User: What chemical problem does this site on a RidA family protein pose for a 65-residue minibinder?

The target sequence is MNAPQGRECVNPASLYNSTNFGFSHAVVQDNSRTVHLAGQVAWNGEGQLVGAGDRIAQTRQALQNLKTVLKEAGASPRDVVRLRTYLVGHTPEELGPICALINEFYEGAEPAANTLLGVANLALPDMLVEIEATARLP

The starting binder is SSAYYEAMFALAQAGGDPKKAREVLEKAEESGLSPKAIESLKEFFRSIYRRALAKGKSYEVELDF

Predicted starting complex, target first:
Amino acid sequence: MNAPQGRECVNPASLYNSTNFGFSHAVVQDNSRTVHLAGQVAWNGEGQLVGAGDRIAQTRQALQNLKTVLKEAGASPRDVVRLRTYLVGHTPEELGPICALINEFYEGAEPAANTLLGVANLALPDMLVEIEATARLP
Amino acid sequence: SSAYYEAMFALAQAGGDPKKAREVLEKAEESGLSPKAIESLKEFFRSIYRRALAKGKSYEVELDF
């Protein structure tokens, strides 16, 4: 599988291995145009929550929504340069599956940068996951 | 728990190697992590392993979990 052109992942050997957690320590992008994706929550096309009470199911849906927006903008998960992942109330045992979903999101490309945070609330009380992205247009 | 995070970190450093992952999971079981926690760690490692295979890596020991 070829690395996405114009997107260089930076992973210093002197730091811990981050890519298996679903992120690179940095990404350097070329001068291509940038897509700024709004945070995605686990709503389907009718505005209905998918995976009530289930952070892992909500992560899966939010990542699928990111893929949909990327495709409409002329990009793919392989073009993402940065994620920000916001979780409400997660437990340690949920992090493994969440990281697994993020790893798979990239479709084999090296993962982008990421910040993963616990937050007190998202916009509505049943939203447990929100994921925003920045991508470069290929 | 700290035992879960320690296991996650060790799996991430195992680089997709099922033999190393088995050793980590055995230590995690010995630390008293629940079967549900162990299964979530396995799910995490499977994602690492699949990406390693997609990049053309191969291992002496096949993944058996």

Expert: The binder must cover nonpolar surface while accommodating the polar groups around it. On the target, a helix presents P92, L95, G96 and P97 near acidic E93, while loops place aromatic F21 beside N17 and N20. The starting design, our first reference, meets them with helices 1 and 3. Every structure and binding outcome here is computed, and none is measured.

User: Is E23A expected to keep, gain or lose binding?

Expert: It is likely to keep it. Binder position 23, in helix 2, has no lasting target contact with either side chain. The salt bridge from binder K55 to target E110 disappears at no evident cost. The reference stays.

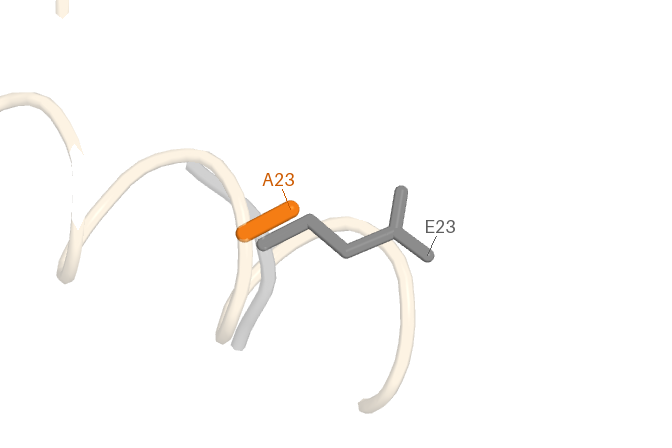
E23A, with no target residue near enough to draw; close-ups show old side chains in gray, new ones in orange and target residues in blue. In every panel, a dashed line is a polar contact in that particular model; only those that persist from model to model count as bonds in the text.

User: What verdict would you give Y4I?

Expert: Favourable; predicted binding goes up. In helix 1, tyrosine rests against target P92 and E93 and hydrogen-bonds to the backbone of E93 and G96. Isoleucine keeps the packing without those bonds, and binder A37 now meets E93. A compact nonpolar side chain may seat the helices better. This becomes the reference.

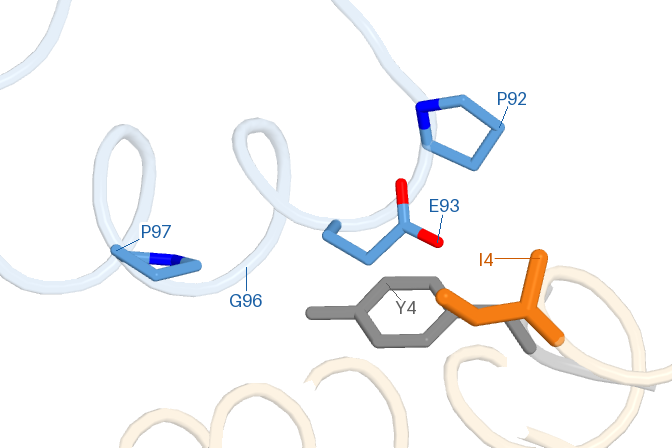
Y4I with target P92, E93, G96 and P97.

User: Does Y5W/A37G/R51Q improve binding, or is it a liability?

Expert: It is a large predicted liability. Binder position 5 moves from target P92 to F21. In helix 3, glycine nearly loses touch with target E93, and Q51 still lies against N103 but lacks arginine's hydrogen bond to N20. Glycine can also destabilize a helix. The blame cannot be divided, and none is kept.

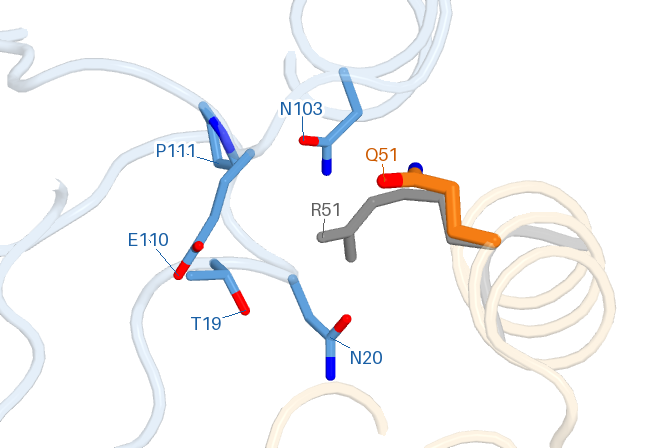
R51Q with target T19, N20, N103, E110 and P111.

User: Should F9H keep, gain or lose binding?

Expert: It is likely to lose a great deal. Phenylalanine in helix 1 nestles against target Y16 and F21, whereas histidine only grazes F21. Binder Q13 also lets go of target N17, and binder R51 loses its bond to N20. A smaller, more polar ring probably covers this aromatic patch poorly. F9 stays.

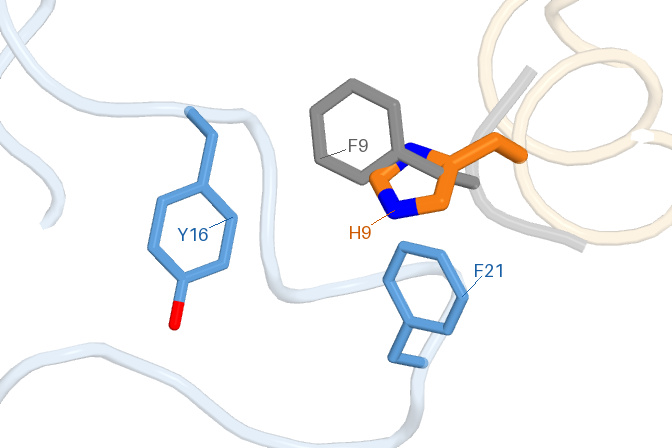
F9H with target Y16 and F21.

User: What is the verdict on M8F/Q13D/E43I?

Expert: Unfavourable; predicted binding goes down. In helix 1, F8 keeps methionine's contacts with target F21 and L95 and adds G96, but D13 gives up glutamine's packing and backbone hydrogen bond at target N17. In helix 3, I43 covers target P97 as glutamate does. Losing N17 is a plausible cause, though this candidate cannot isolate it. The reference is unchanged.

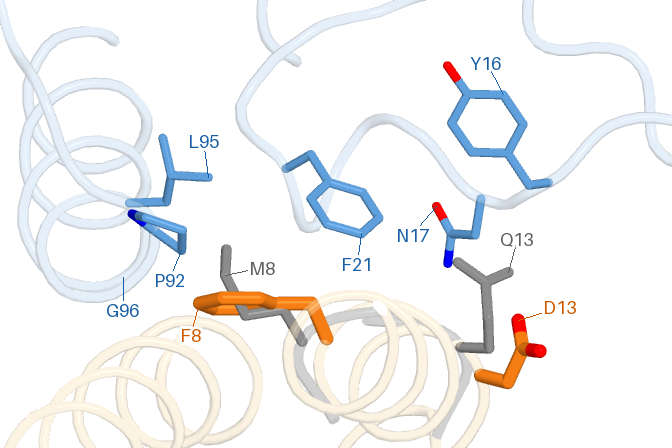
M8F/Q13D with target Y16, N17, F21, P92, L95 and G96.

User: Is K55D an improvement or a liability?

Expert: A liability, by prediction. Lysine in helix 3 forms a salt bridge with target E110, while aspartate only brushes target M1. Since E23A sheds that bridge harmlessly, the likelier problem is a negative charge near E110. K55 remains.

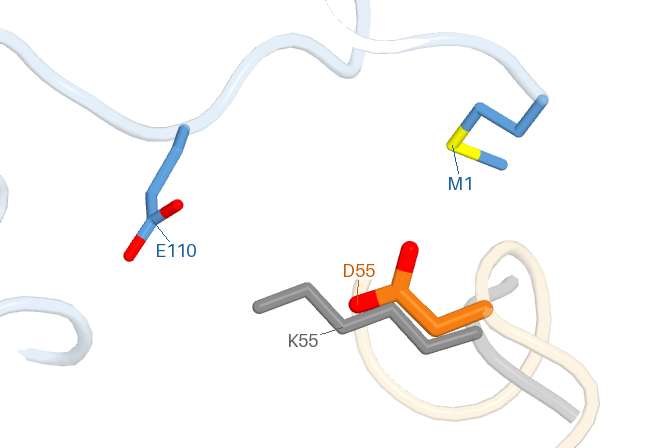
K55D with target M1 and E110.

User: Would I48Q keep, gain or lose binding?

Expert: It is likely to lose binding. Isoleucine in helix 3 sits against target N20, and glutamine keeps that contact while adding a hydrogen bond to it. The contacts alone do not explain the drop; perhaps the bond fails to repay the cost of stripping water from an amide. I48 stays.

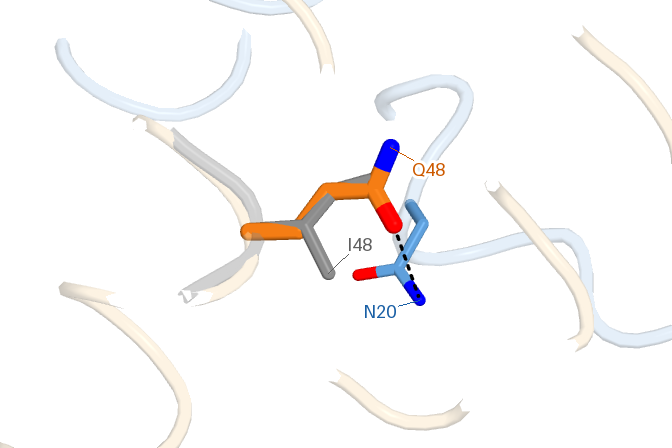
I48Q with target N20.

User: How would you judge A37N?

Expert: Unfavourable; modelled binding falls. The binder's alanine fits against target E93, which asparagine hardly reaches despite being larger. Asparagine is also a poorer helix former, which may matter more than that small contact. The reference keeps A37.

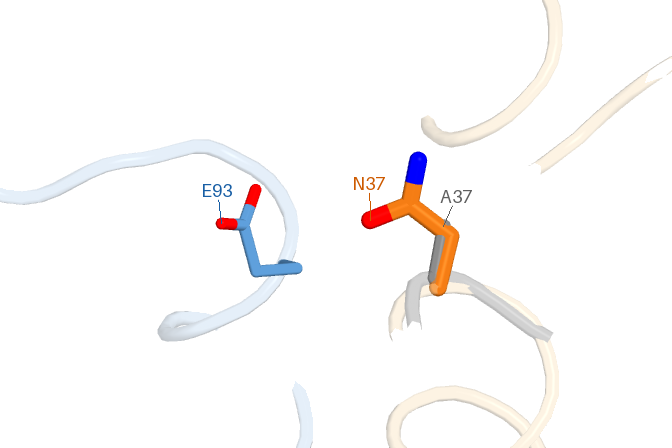
A37N with target E93.

User: Does V24I/E43I/K55R help binding or hurt it?

Expert: It improves predicted binding. Binder position 24, in helix 2, stays clear of the target, and position 43 still covers target P97, now with a nonpolar side chain. R55 trades lysine's salt bridge for glancing contact with target G108, A109 and E110. Binder S47 and R51 regain hydrogen bonds to target N103 and the T19 backbone, respectively. This candidate cannot apportion the credit, and all three mutations enter the reference.

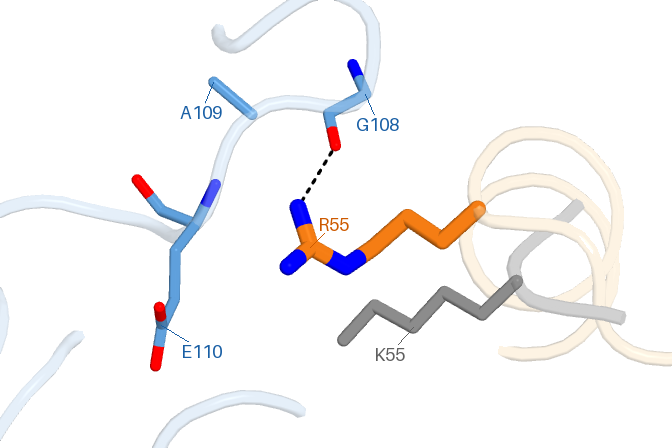
K55R with target G108, A109 and E110.

User: Is Q13D alone expected to keep, gain or lose binding?

Expert: It is likely to lose binding. Glutamine lies against target N17 and hydrogen-bonds to its backbone, while the shorter aspartate, which cannot normally donate such a bond, holds no lasting contact. Binder F9 also slips off target Y16. This suggests Q13D contributes to the earlier loss with M8F/Q13D/E43I. Q13 stays.

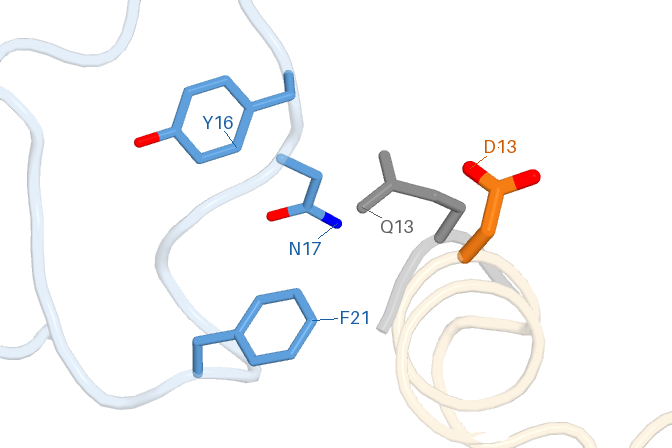
Q13D with target Y16, N17 and F21.

User: What verdict does F9W get?

Expert: Neutral; predicted binding is about flat. Tryptophan reaches target Y16 and F21 just as phenylalanine does, though binder Q13 stops packing against target N17. Taken with histidine, this suggests the patch needs a largely hydrophobic ring but does not reward extra size. The reference keeps F9.

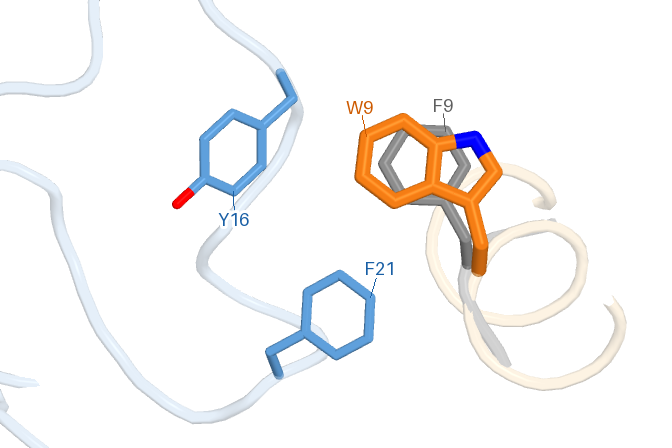
F9W with target Y16 and F21.

User: Does R55N improve binding, or is it a liability?

Expert: Neither; it is predicted to be neutral. The binder's arginine only skims target G108, A109 and E110, and asparagine hydrogen-bonds to the G108 backbone instead. Positive charge seems dispensable here, which fits the idea that aspartate suffers from repulsion. R55 remains.

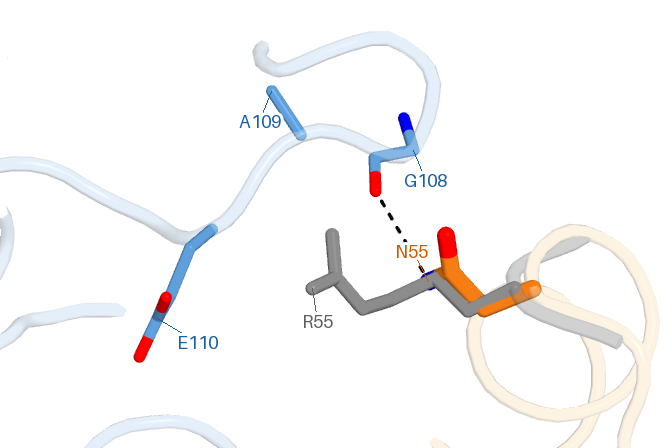
R55N with target G108, A109 and E110.

User: Should the reversion I43E keep, gain or lose binding?

Expert: It is likely to lose binding. Both binder side chains lie against target P97, so the difference is presumably chemical: proline's hydrocarbon ring suits isoleucine better than a carboxylate that prefers water. This isolates position 43 and supports a role for E43I in the gain from V24I/E43I/K55R. I43 stays.

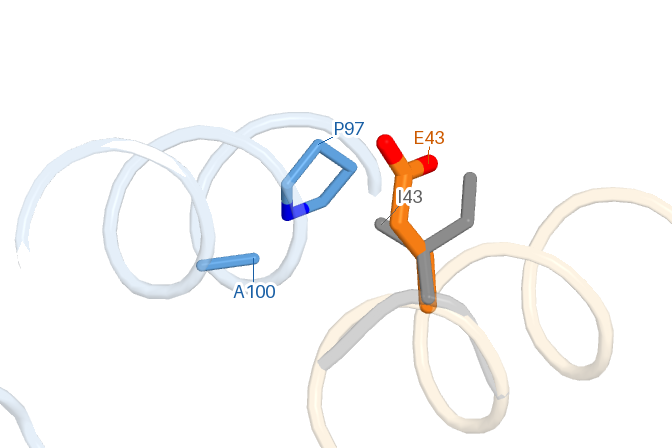
I43E with target P97 and A100.

User: What is your verdict on Y5A/K36Y/I48M?

Expert: Very unfavourable; predicted binding drops sharply. Alanine removes the binder ring that covers target P92. Y36 settles against target E93, which lysine scarcely touches, and M48 keeps isoleucine's contact with target N20. The hydrogen bonds from binder S47 to target N103 and from binder R51 to the T19 backbone also vanish. The missing ring is a reasonable suspect, but its effect is not isolated. None is adopted.

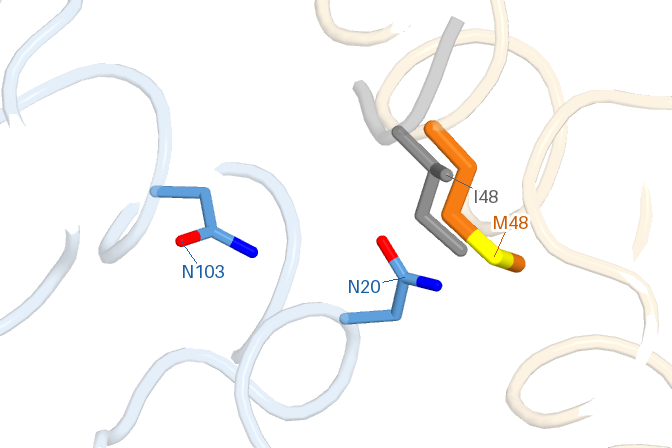
I48M with target N20 and N103.

User: Is K36R/F44W/R51D an improvement or a liability?

Expert: A large liability in the predictions. R36 loses lysine's faint contact with target E93. W44 retains phenylalanine's packing against target F21, G96 and C99, adds A100 and hydrogen-bonds to the N20 backbone. D51 forfeits arginine's bonds to target T19, N20 and N103 and its packing against G108 and P111. That lost network may dominate, although the bulkier tryptophan could contribute. The reference stands.

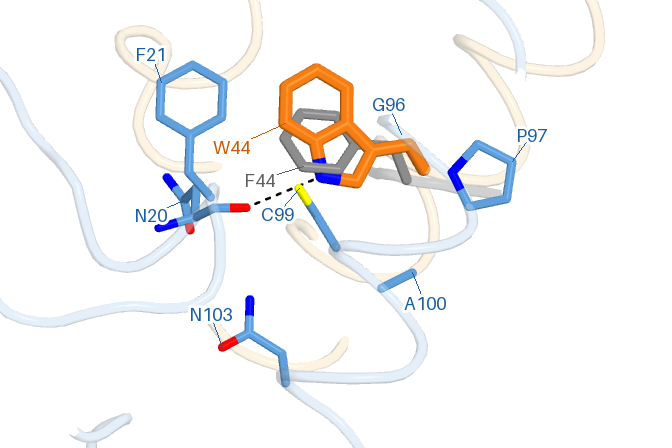
F44W with target N20, F21, G96, P97, C99, A100 and N103.

User: Would A12D keep, gain or lose binding?

Expert: It is likely to gain binding. Alanine in helix 1 touches target F21 and bonds to N20 through its own backbone. Aspartate keeps the F21 contact and hydrogen-bonds to both N17 and N20, whose amides are natural donors for a carboxylate. Binder R51 gains another bond to target T19 and a salt bridge with E110. These gains apparently outweigh the contacts lost by binder M8, F9 and Q13 with target G96, Y16 and the N17 backbone, respectively. This becomes the reference.

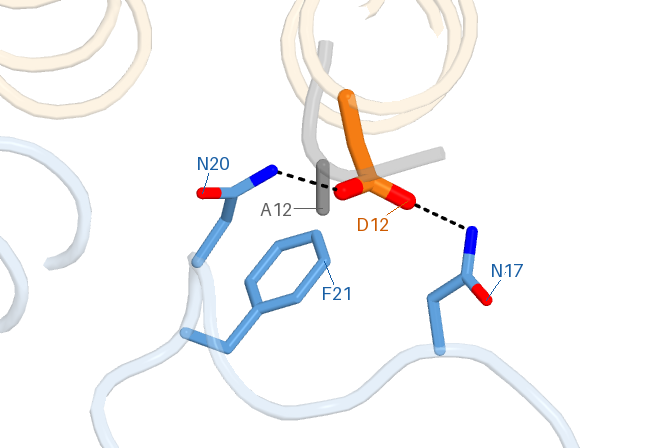
A12D with target N17, N20 and F21.

User: How would you judge Y5F?

Expert: Neutral; modelled binding barely moves. The binder's tyrosine lies against target P92 and L95, while phenylalanine keeps only L95. The hydroxyl appears to add little, and the reference retains Y5.

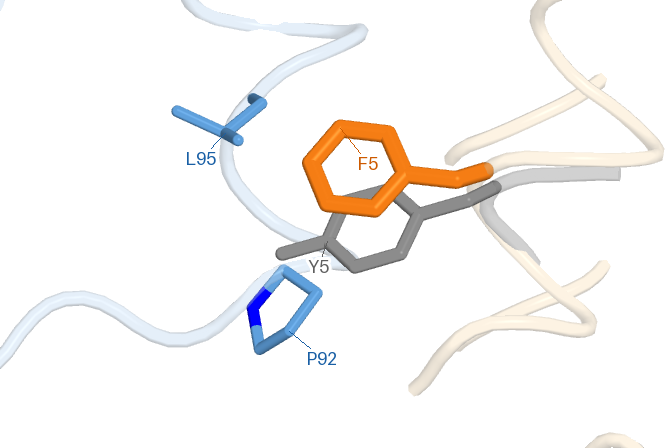
Y5F with target P92 and L95.

User: Which design comes out best overall?

Expert: The one carrying Y4I/A12D/V24I/E43I/K55R. Its predicted binding is far better than that of the starting design, and its interface is modelled with confidence.

Its sequence is SSAIYEAMFALDQAGGDPKKAREILEKAEESGLSPKAIESLKIFFRSIYRRALARGKSYEVELDF

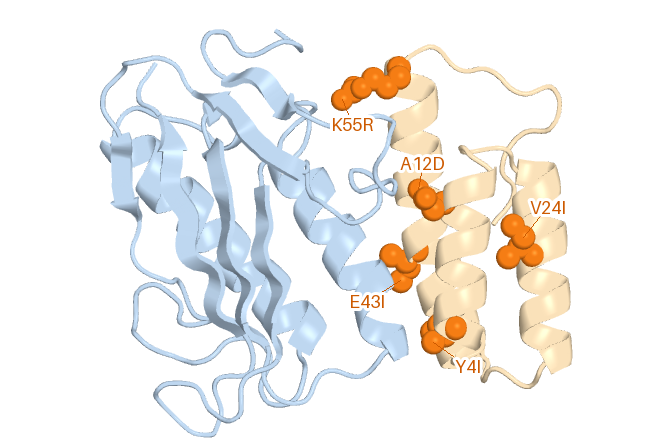
The final complex, with the target in pale blue, the binder in pale orange and side chains that differ from the start as orange spheres.

User: So what does this target want from a binder?

Expert: The predictions favour a nonpolar core with carefully placed polar partners. They prefer isoleucine at binder position 4 against target P92 and E93, and at 43 over target P97. Position 9 needs a hydrophobic ring for target F21, with phenylalanine or tryptophan serving, and position 5 accepts tyrosine or phenylalanine beside target L95. Binder M8 and F44 complete the cover around F21, though neither is mutated alone.

Around that core, the predictions favour binder D12 bonding to target N17 and N20, with I48 resting against N20. Binder R51 reaches target T19, N20, N103 and E110 and looks worth keeping, although it is only replaced alongside other mutations. Binder S40 bonds to the target's E93 backbone and S47 sits against A100, but neither is varied.

On the binder, the predictions argue against histidine at 9, asparagine at 37, glutamine at 48, and acidic side chains at 13, 43 and 55. An added hydrogen bond does not guarantee a predicted gain, and a carboxylate is favoured where the target offers it donors, as at binder position 12.